# Design review: an antibody Fv against a ubiquinol-cytochrome C chaperone

The target is a ubiquinol-cytochrome C chaperone from Hyphomicrobiales; the sequence shown may be one domain of it.

Target sequence: MIFNFFRRGRNDPAVTAVYVAIVAQARQPHFYARLGVPDTLEGRFDMMVLHAVLLFHRFSGEGAAARDFGQKVFDTFFLDMDRSLRELGASDEGMKKKITRMAEVFYGCADAYASALDAGDDAALALALDRNVFMNAPDGAQTESRSLADYTRAASGALAAQDPAAIVAGTLTWIDPAPFGPRSGGTTGANASPERVE

Starting Fv, heavy and light chains: VH: EVQLVESGGGLVQPGGSLRLSCAASGFNIRFRLMTWVRQAPGKGLEWVSYIYMFSDSTYYADSVKGRFTISRDNSKNTLYLQMNSLRAEDTAVYYCARMFFPLDHSYMDVWGQGTLVTVSS VL: DIQMTQSPSSLSASVGDRVTITCQASQDISDYLNWYQQKPGKAPKLLIYDATSLQTGVPSRFSGSGSGTDFTFTISSLQPEDIATYYCQQSYKYPSTFGQGTKVEIK

Residues are numbered sequentially along each chain as shown. The prefixes H: and L: mark the binder's heavy and light chains; residues without a prefix belong to the target.

The site combines a helical surface with the flexible N-terminal stretch. The helices offer greasy residues (F56, F74, F78, A110, A114) among charged ones (R67, K96, D111, D118), and the loop adds M1, I2, F3, F5 and F6. In the starting model, H:R30 formed a salt bridge with D118, H:D56 one with R67, and L:D31 and L:D50 each one with K96. H:F31 sat against A110 and A114, while H:M53 and H:F54 covered F74.

Everything below, structures and outcomes alike, was computed at the modelled interface; nothing was measured. Each candidate was compared with the current lead, and only a candidate predicted to improve on it replaced it.

## 1. Heavy-chain positions 31, 53 and 105

Three mutations were made together: F to A at position H:31, M to Y at position H:53 and H to W at position H:105. H:F31 in CDR-H1 had packed against A110 and A114, and H:M53 in CDR-H2 against F74. H:H105 in CDR-H3 had no steady partner.

Predicted affinity for the target decreased sharply relative to the current lead, which was kept. The model gave no reliable placement for the new side chains. Alanine is much smaller than phenylalanine, so lost greasy surface at H:31 may have contributed, but the three changes cannot be separated.

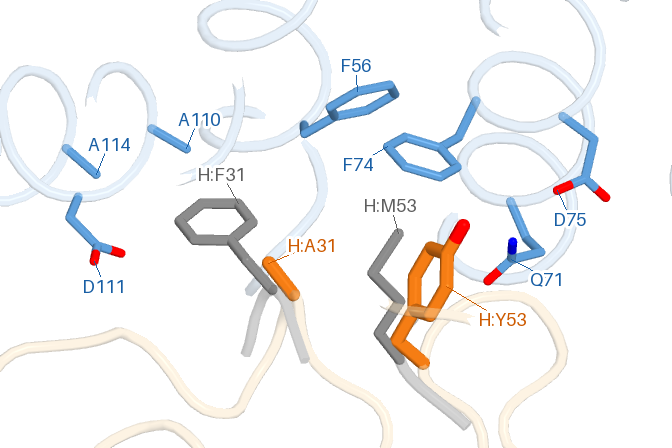
Close-up of H:F31A and H:M53Y laid onto the earlier design's pose, with the old side chains in gray, the new ones in orange and target residues, including F74, A110 and A114, in blue. Only one of the repeated predictions is pictured each time, with dashes for its possible hydrogen bonds; the text goes by what most predictions agree on, which may be fewer bonds.

## 2. Heavy-chain positions 31 and 54

This candidate paired F to V at position H:31 with F to I at position H:54. H:F31 had its contacts with A110 and A114. H:F54, in CDR-H2, had packed on F56, Q71 and F74, and its backbone had hydrogen-bonded to R67.

The double variant was predicted to bind less strongly than the current lead, which stayed in place. Again the new contacts could not be read with confidence. Both replacements are greasy but smaller and not aromatic, so reduced contact area is a plausible cause, with the blame unassigned between them.

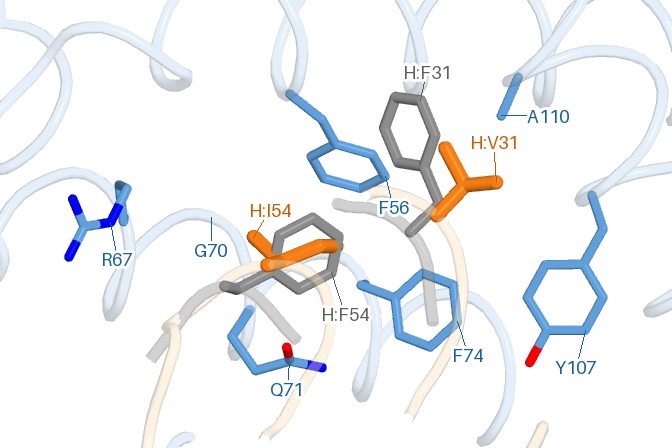
Close-up of H:F54I and H:F31V near the target's F56, Q71, F74 and A110.

## 3. Light-chain position 31

The mutation was D to Y at position L:31, in CDR-L1. The aspartate had formed a salt bridge with K96.

Applied to this binder, it yielded a tighter binder of the target by prediction, and became the current lead. The tyrosine packed on K96 instead of pairing with its charge. An aromatic ring can pack well against a lysine side chain, which probably made up for the lost salt bridge.

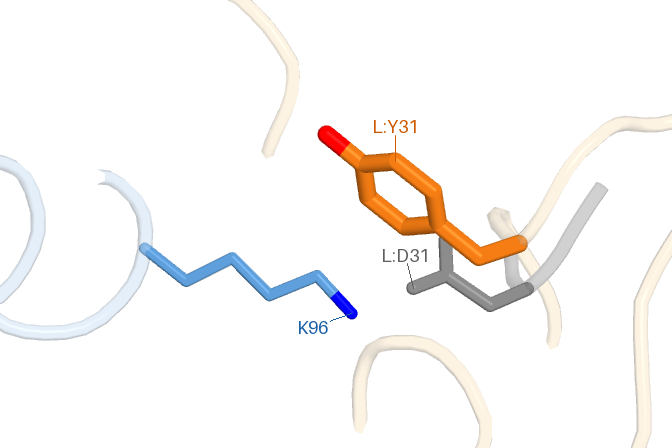
Close-up of L:D31Y beside the target's K96.

## 4. Heavy-chain position 56

Here D was changed to N at position H:56, in CDR-H2. The aspartate had held R67 through a salt bridge.

The change appeared detrimental to predicted binding, and the lead was unchanged. The asparagine still hydrogen-bonded to R67, but the modelled pose shifted. Asparagine is close to aspartate in size yet carries no charge, so the likely loss was the attraction between opposite charges.

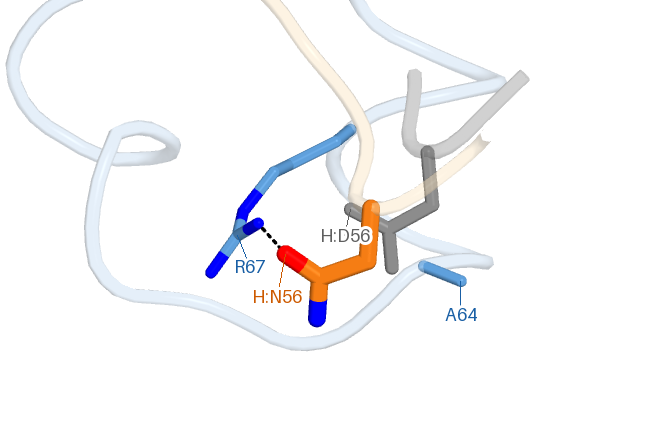
Close-up of H:D56N near the target's A64 and R67.

## 5. Heavy-chain positions 30, 32 and 105

Three mutations were combined: R to L at position H:30, R to G at position H:32 and H to S at position H:105. In CDR-H1, H:R30 had formed a salt bridge with D118 and H:R32 had packed on the target's Y107. In this lead, H:H105 packed on K96.

Predicted affinity fell far below that of the current lead, which was retained. No new contact could be assigned reliably. Leucine cannot pair with the charge of D118, and glycine has no side chain to cover Y107; either loss could have mattered, and the set does not say which did.

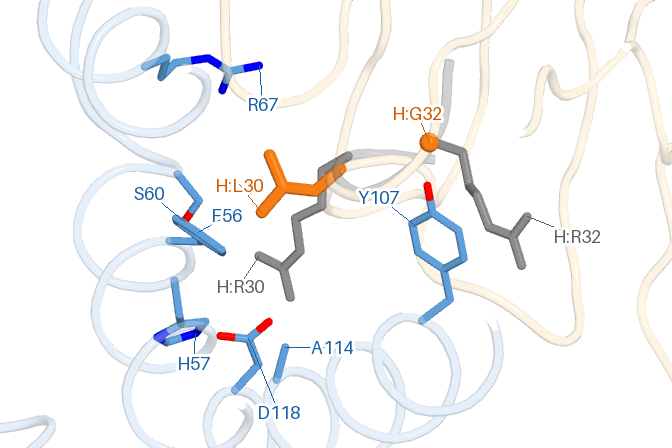
Close-up of H:R30L and H:R32G near the target's Y107 and D118.

## 6. Heavy-chain position 28

The mutation was N to L at position H:28, at the edge of the interface in CDR-H1. The asparagine's backbone had hydrogen-bonded to D111.

The leucine variant was predicted to bind more strongly than the current lead and replaced it. The backbone hydrogen bond to D111 remained, and the side chain now packed on D111 as well. Since the backbone bond does not depend on the side chain, the added packing is the likeliest source of the gain.

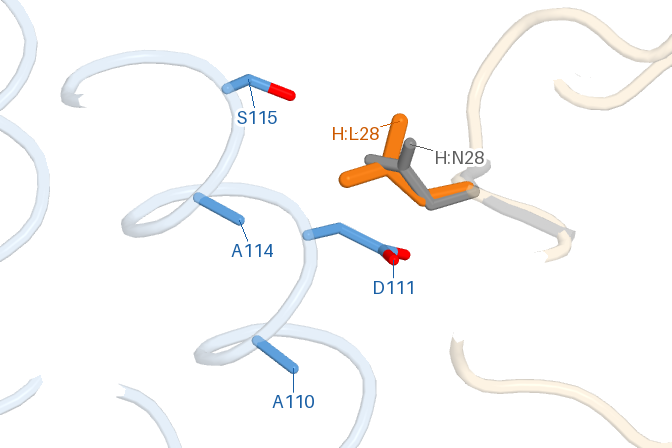
Close-up of H:N28L near the target's A110, D111, A114 and S115.

## 7. Heavy-chain positions 53 and 54

Two neighbouring CDR-H2 residues changed together: M to Q at position H:53 and F to L at position H:54. H:M53 had packed on F74. H:F54 had covered F56, G70, Q71 and F74, with backbone hydrogen bonds to R67 and Q71.

The pair yielded a tighter binder by prediction, and the new version was carried forward. H:Q53 packed on Q71 and F74; H:L54 kept F56, Q71 and F74 and its backbone bond to Q71, but lost the one to R67. The pose shifted, and H:L33, H:Y52 and H:F101 let go of F3. The contacts listed do not explain the gain, and the two mutations share the credit.

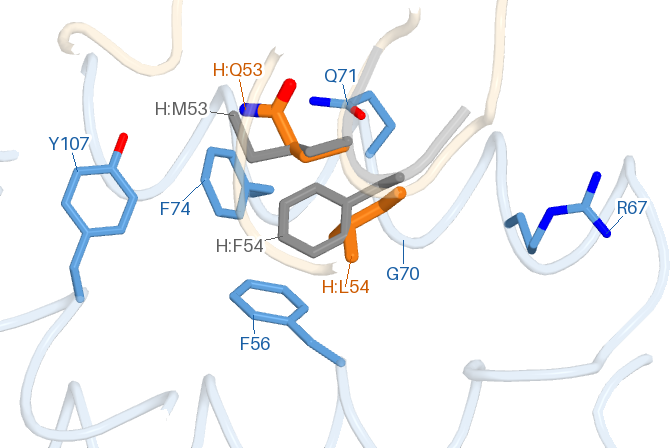
Close-up of H:F54L and H:M53Q near the target's F56, Q71 and F74.

## 8. Heavy-chain positions 99, 102 and 105

Three CDR-H3 mutations came together: M to I at position H:99, P to V at position H:102 and H to R at position H:105. Only H:P102 had steady contacts, with F74 and F78.

The combination appeared beneficial to predicted binding and became the current lead. H:R105 packed on K96, and its side chain hydrogen-bonded to the backbone of K96 and to T100. H:V102 packed on F78, I99 and A103, while H:I99 made only marginal contact with F3. The pose shifted too, with H:Q53 now hydrogen-bonding to Q71 and the target's Y107, and H:Y59 reaching F5. New polar contacts from the arginine may have helped, but its share was not isolated.

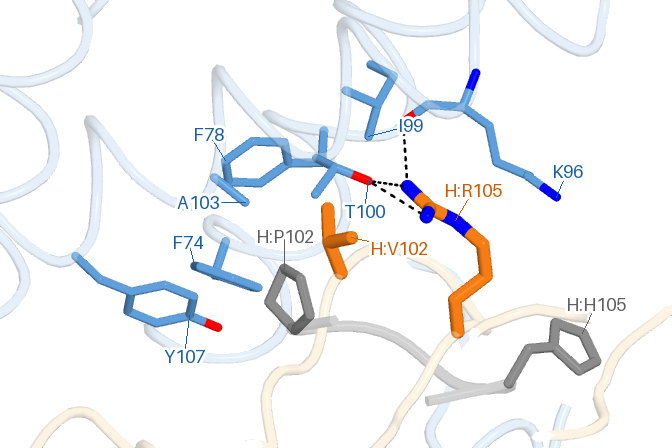
Close-up of H:P102V and H:H105R near the target's F78, K96, I99 and T100.

## 9. Heavy-chain position 101

This candidate changed F to V at position H:101, in CDR-H3. The phenylalanine had packed on F3 and F74, and its backbone had hydrogen-bonded to the target's Y107.

Predicted affinity was maintained relative to the current lead, which stayed as it was. The valine lost the packing but kept the backbone bond; nearby, H:Q53 lost its contacts with Q71 and H:Y59 lost F5. The surviving backbone bond may have cushioned the change, though it hardly accounts for all those losses.

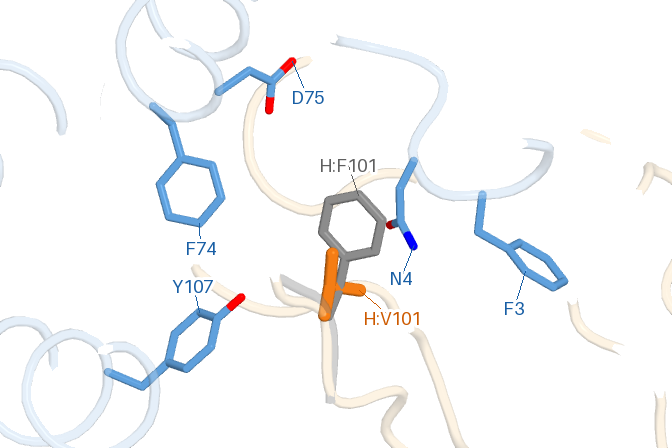
Close-up of H:F101V near the target's F3, F74 and Y107.

## 10. Heavy-chain position 107

The mutation was Y to R at position H:107, late in CDR-H3, where the tyrosine had only grazed T100.

The arginine variant was predicted to bind about as strongly as the current lead, which was not replaced. It too only grazed T100, while H:Y59 lost F5 and L:D50 lost its packing on K96. A side chain this marginal probably had little to give or lose.

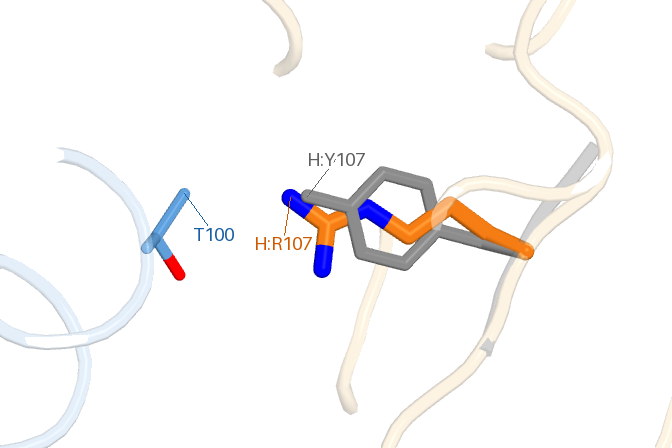
Close-up of H:Y107R near the target's T100.

## 11. Light-chain position 52

T was changed to D at position L:52, in CDR-L2. The threonine had made slight contact with K96.

This yielded a binder predicted to be equivalent to the current lead, so the lead stood. The aspartate formed a salt bridge with K96 but also sat close to E93, which carries the same negative charge. Attraction and repulsion may have roughly cancelled.

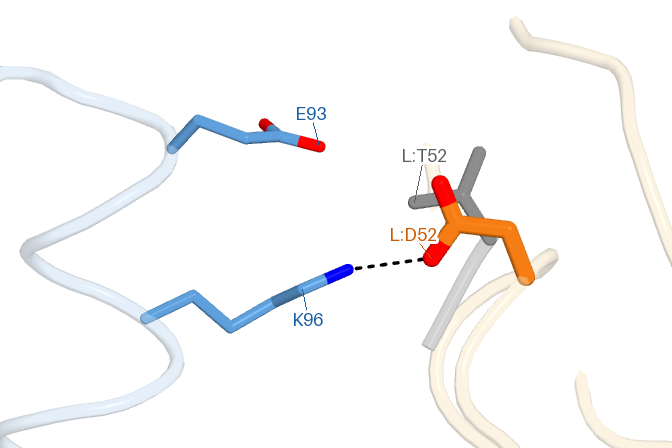
Close-up of L:T52D near the target's E93 and K96.

## 12. Heavy-chain position 55

The mutation was S to Q at position H:55, in CDR-H2. The serine had packed on D68 and Q71.

It appeared detrimental to predicted binding and was not carried forward. The glutamine made only weak contact with R67, D68 and Q71. H:Q53 and H:L54 lost their packing on F74, and H:L54 its backbone bond to Q71, although L:Y92 gained a backbone bond with M1. The longer side chain probably disturbed a closely fitted loop.

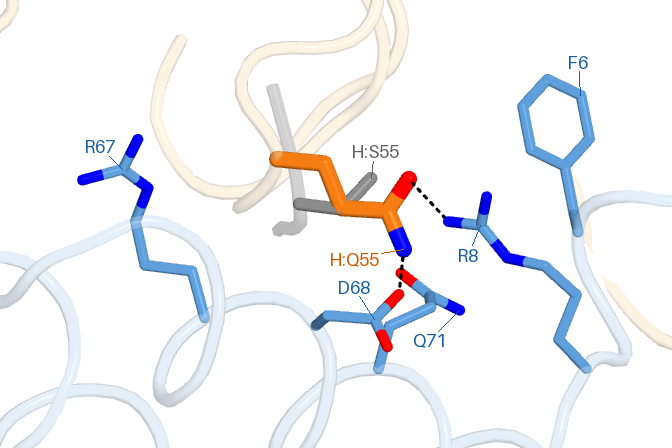
Close-up of H:S55Q near the target's R67, D68 and Q71.

## 13. Heavy-chain positions 57 and 106, light-chain position 94

Three mutations were tried together: S to M at position H:57, S to V at position H:106 and Y to L at position L:94. H:S57 had brushed D68, H:S106 had packed on F3, and L:Y94 had lightly touched I2.

Predicted affinity decreased relative to the current lead, which was kept. H:M57 and H:V106 largely repeated the old contacts, and L:L94 gained packing on I2 and F3. Elsewhere, H:F100 lost E104 and H:V102 lost I99 and A103. Those losses may have outweighed the local gain, but no single mutation can be blamed.

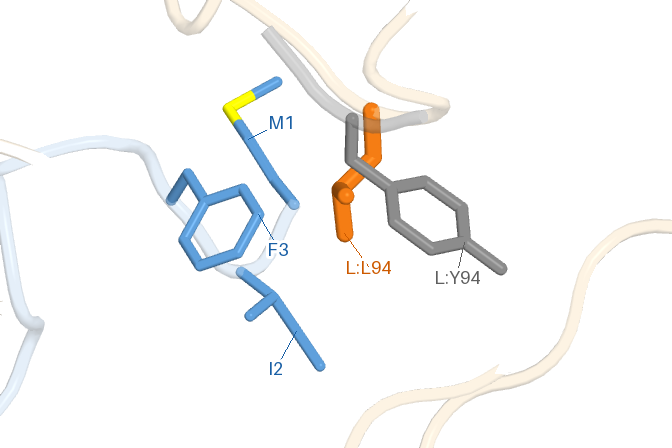
Close-up of L:Y94L near the target's M1, I2 and F3.

## 14. Heavy-chain position 52

Y was changed to Q at position H:52, in CDR-H2. The tyrosine had packed on F3, F6 and Q71.

The glutamine variant was predicted to bind about as strongly as the current lead, which remained. It kept only Q71. H:F31 gained F56 and H:L103 gained F6, while H:Y59 lost F5 and L:D50 lost its packing on K96. The new greasy contacts may have offset the lost aromatic ones.

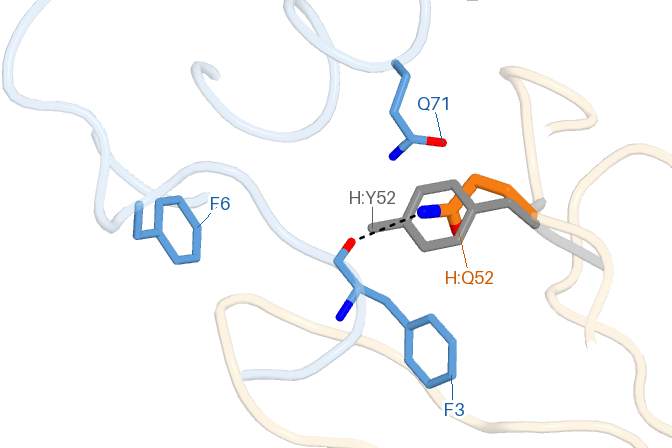
Close-up of H:Y52Q near the target's F3, F6 and Q71.

## 15. Heavy-chain position 33 and light-chain position 96

This pair was L to A at position H:33 and S to T at position L:96. H:L33 had packed on F3; L:S96 had no steady contact.

Together they yielded a binder predicted to be equivalent to the current lead, which was not replaced. Neither new residue held a steady contact, H:Q53 lost Q71 and H:Y59 lost F5. The contacts do not explain why so little changed.

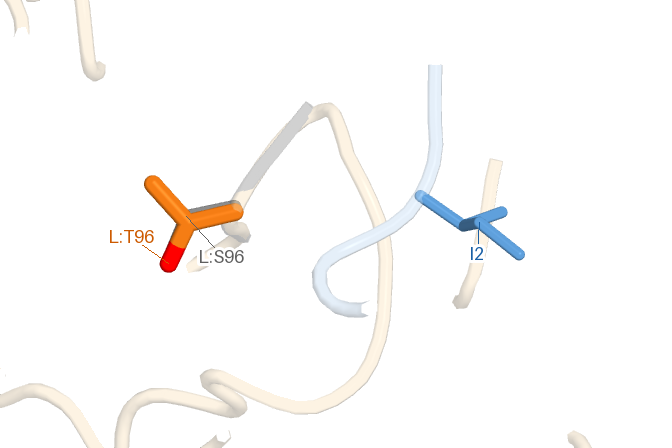
Close-up of L:S96T near the target's I2.

## The final design

The overall best was the lead set in section 8. It was predicted to be far better than the starting design, with a confidently modelled interface, and carries L:D31Y, H:N28L, H:M53Q, H:F54L, H:M99I, H:P102V and H:H105R.

Final Fv, heavy and light chains: VH: EVQLVESGGGLVQPGGSLRLSCAASGFLIRFRLMTWVRQAPGKGLEWVSYIYQLSDSTYYADSVKGRFTISRDNSKNTLYLQMNSLRAEDTAVYYCARIFFVLDRSYMDVWGQGTLVTVSS VL: DIQMTQSPSSLSASVGDRVTITCQASQDISYYLNWYQQKPGKAPKLLIYDATSLQTGVPSRFSGSGSGTDFTFTISSLQPEDIATYYCQQSYKYPSTFGQGTKVEIK

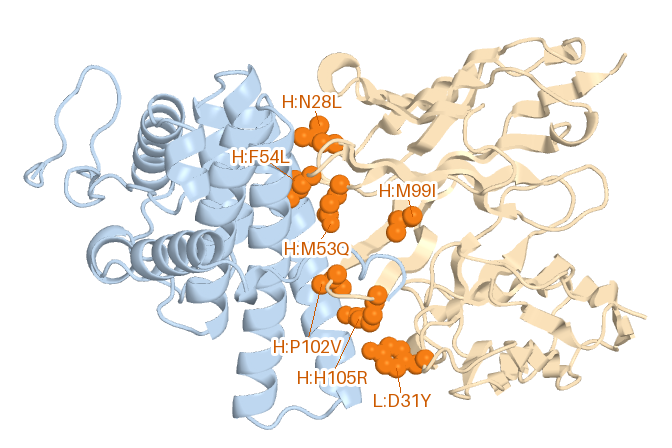
The whole final complex, with the target in pale blue, the binder in pale orange and the side chains that differ from the start as orange spheres.

## What this target wants from a binder

The clearest lessons come from single mutations. The predictions favor a negative charge at H:56 facing R67, since a neutral look-alike fell short. They favor leucine at H:28 beside D111, an aromatic side chain at L:31 against K96, and a small residue at H:55, where a longer one was unfavorable.

Other lessons are less certain because mutations came together. Keeping phenylalanine at H:31 against A110 and A114 is prudent: both smaller replacements sat in losing combinations. Keeping arginine at H:30, opposite D118, and at H:32, beside the target's Y107, is similarly sensible. Glutamine at H:53 with leucine at H:54 was favored as a pair, as was arginine at H:105 alongside isoleucine at H:99 and valine at H:102.

H:52, H:101, H:107 and L:52 each tolerated the one replacement tried, so they look like places to vary for other reasons. The predictions advise against giving up the charge at H:56, adding bulk at H:55, or trimming H:31 without testing that change alone.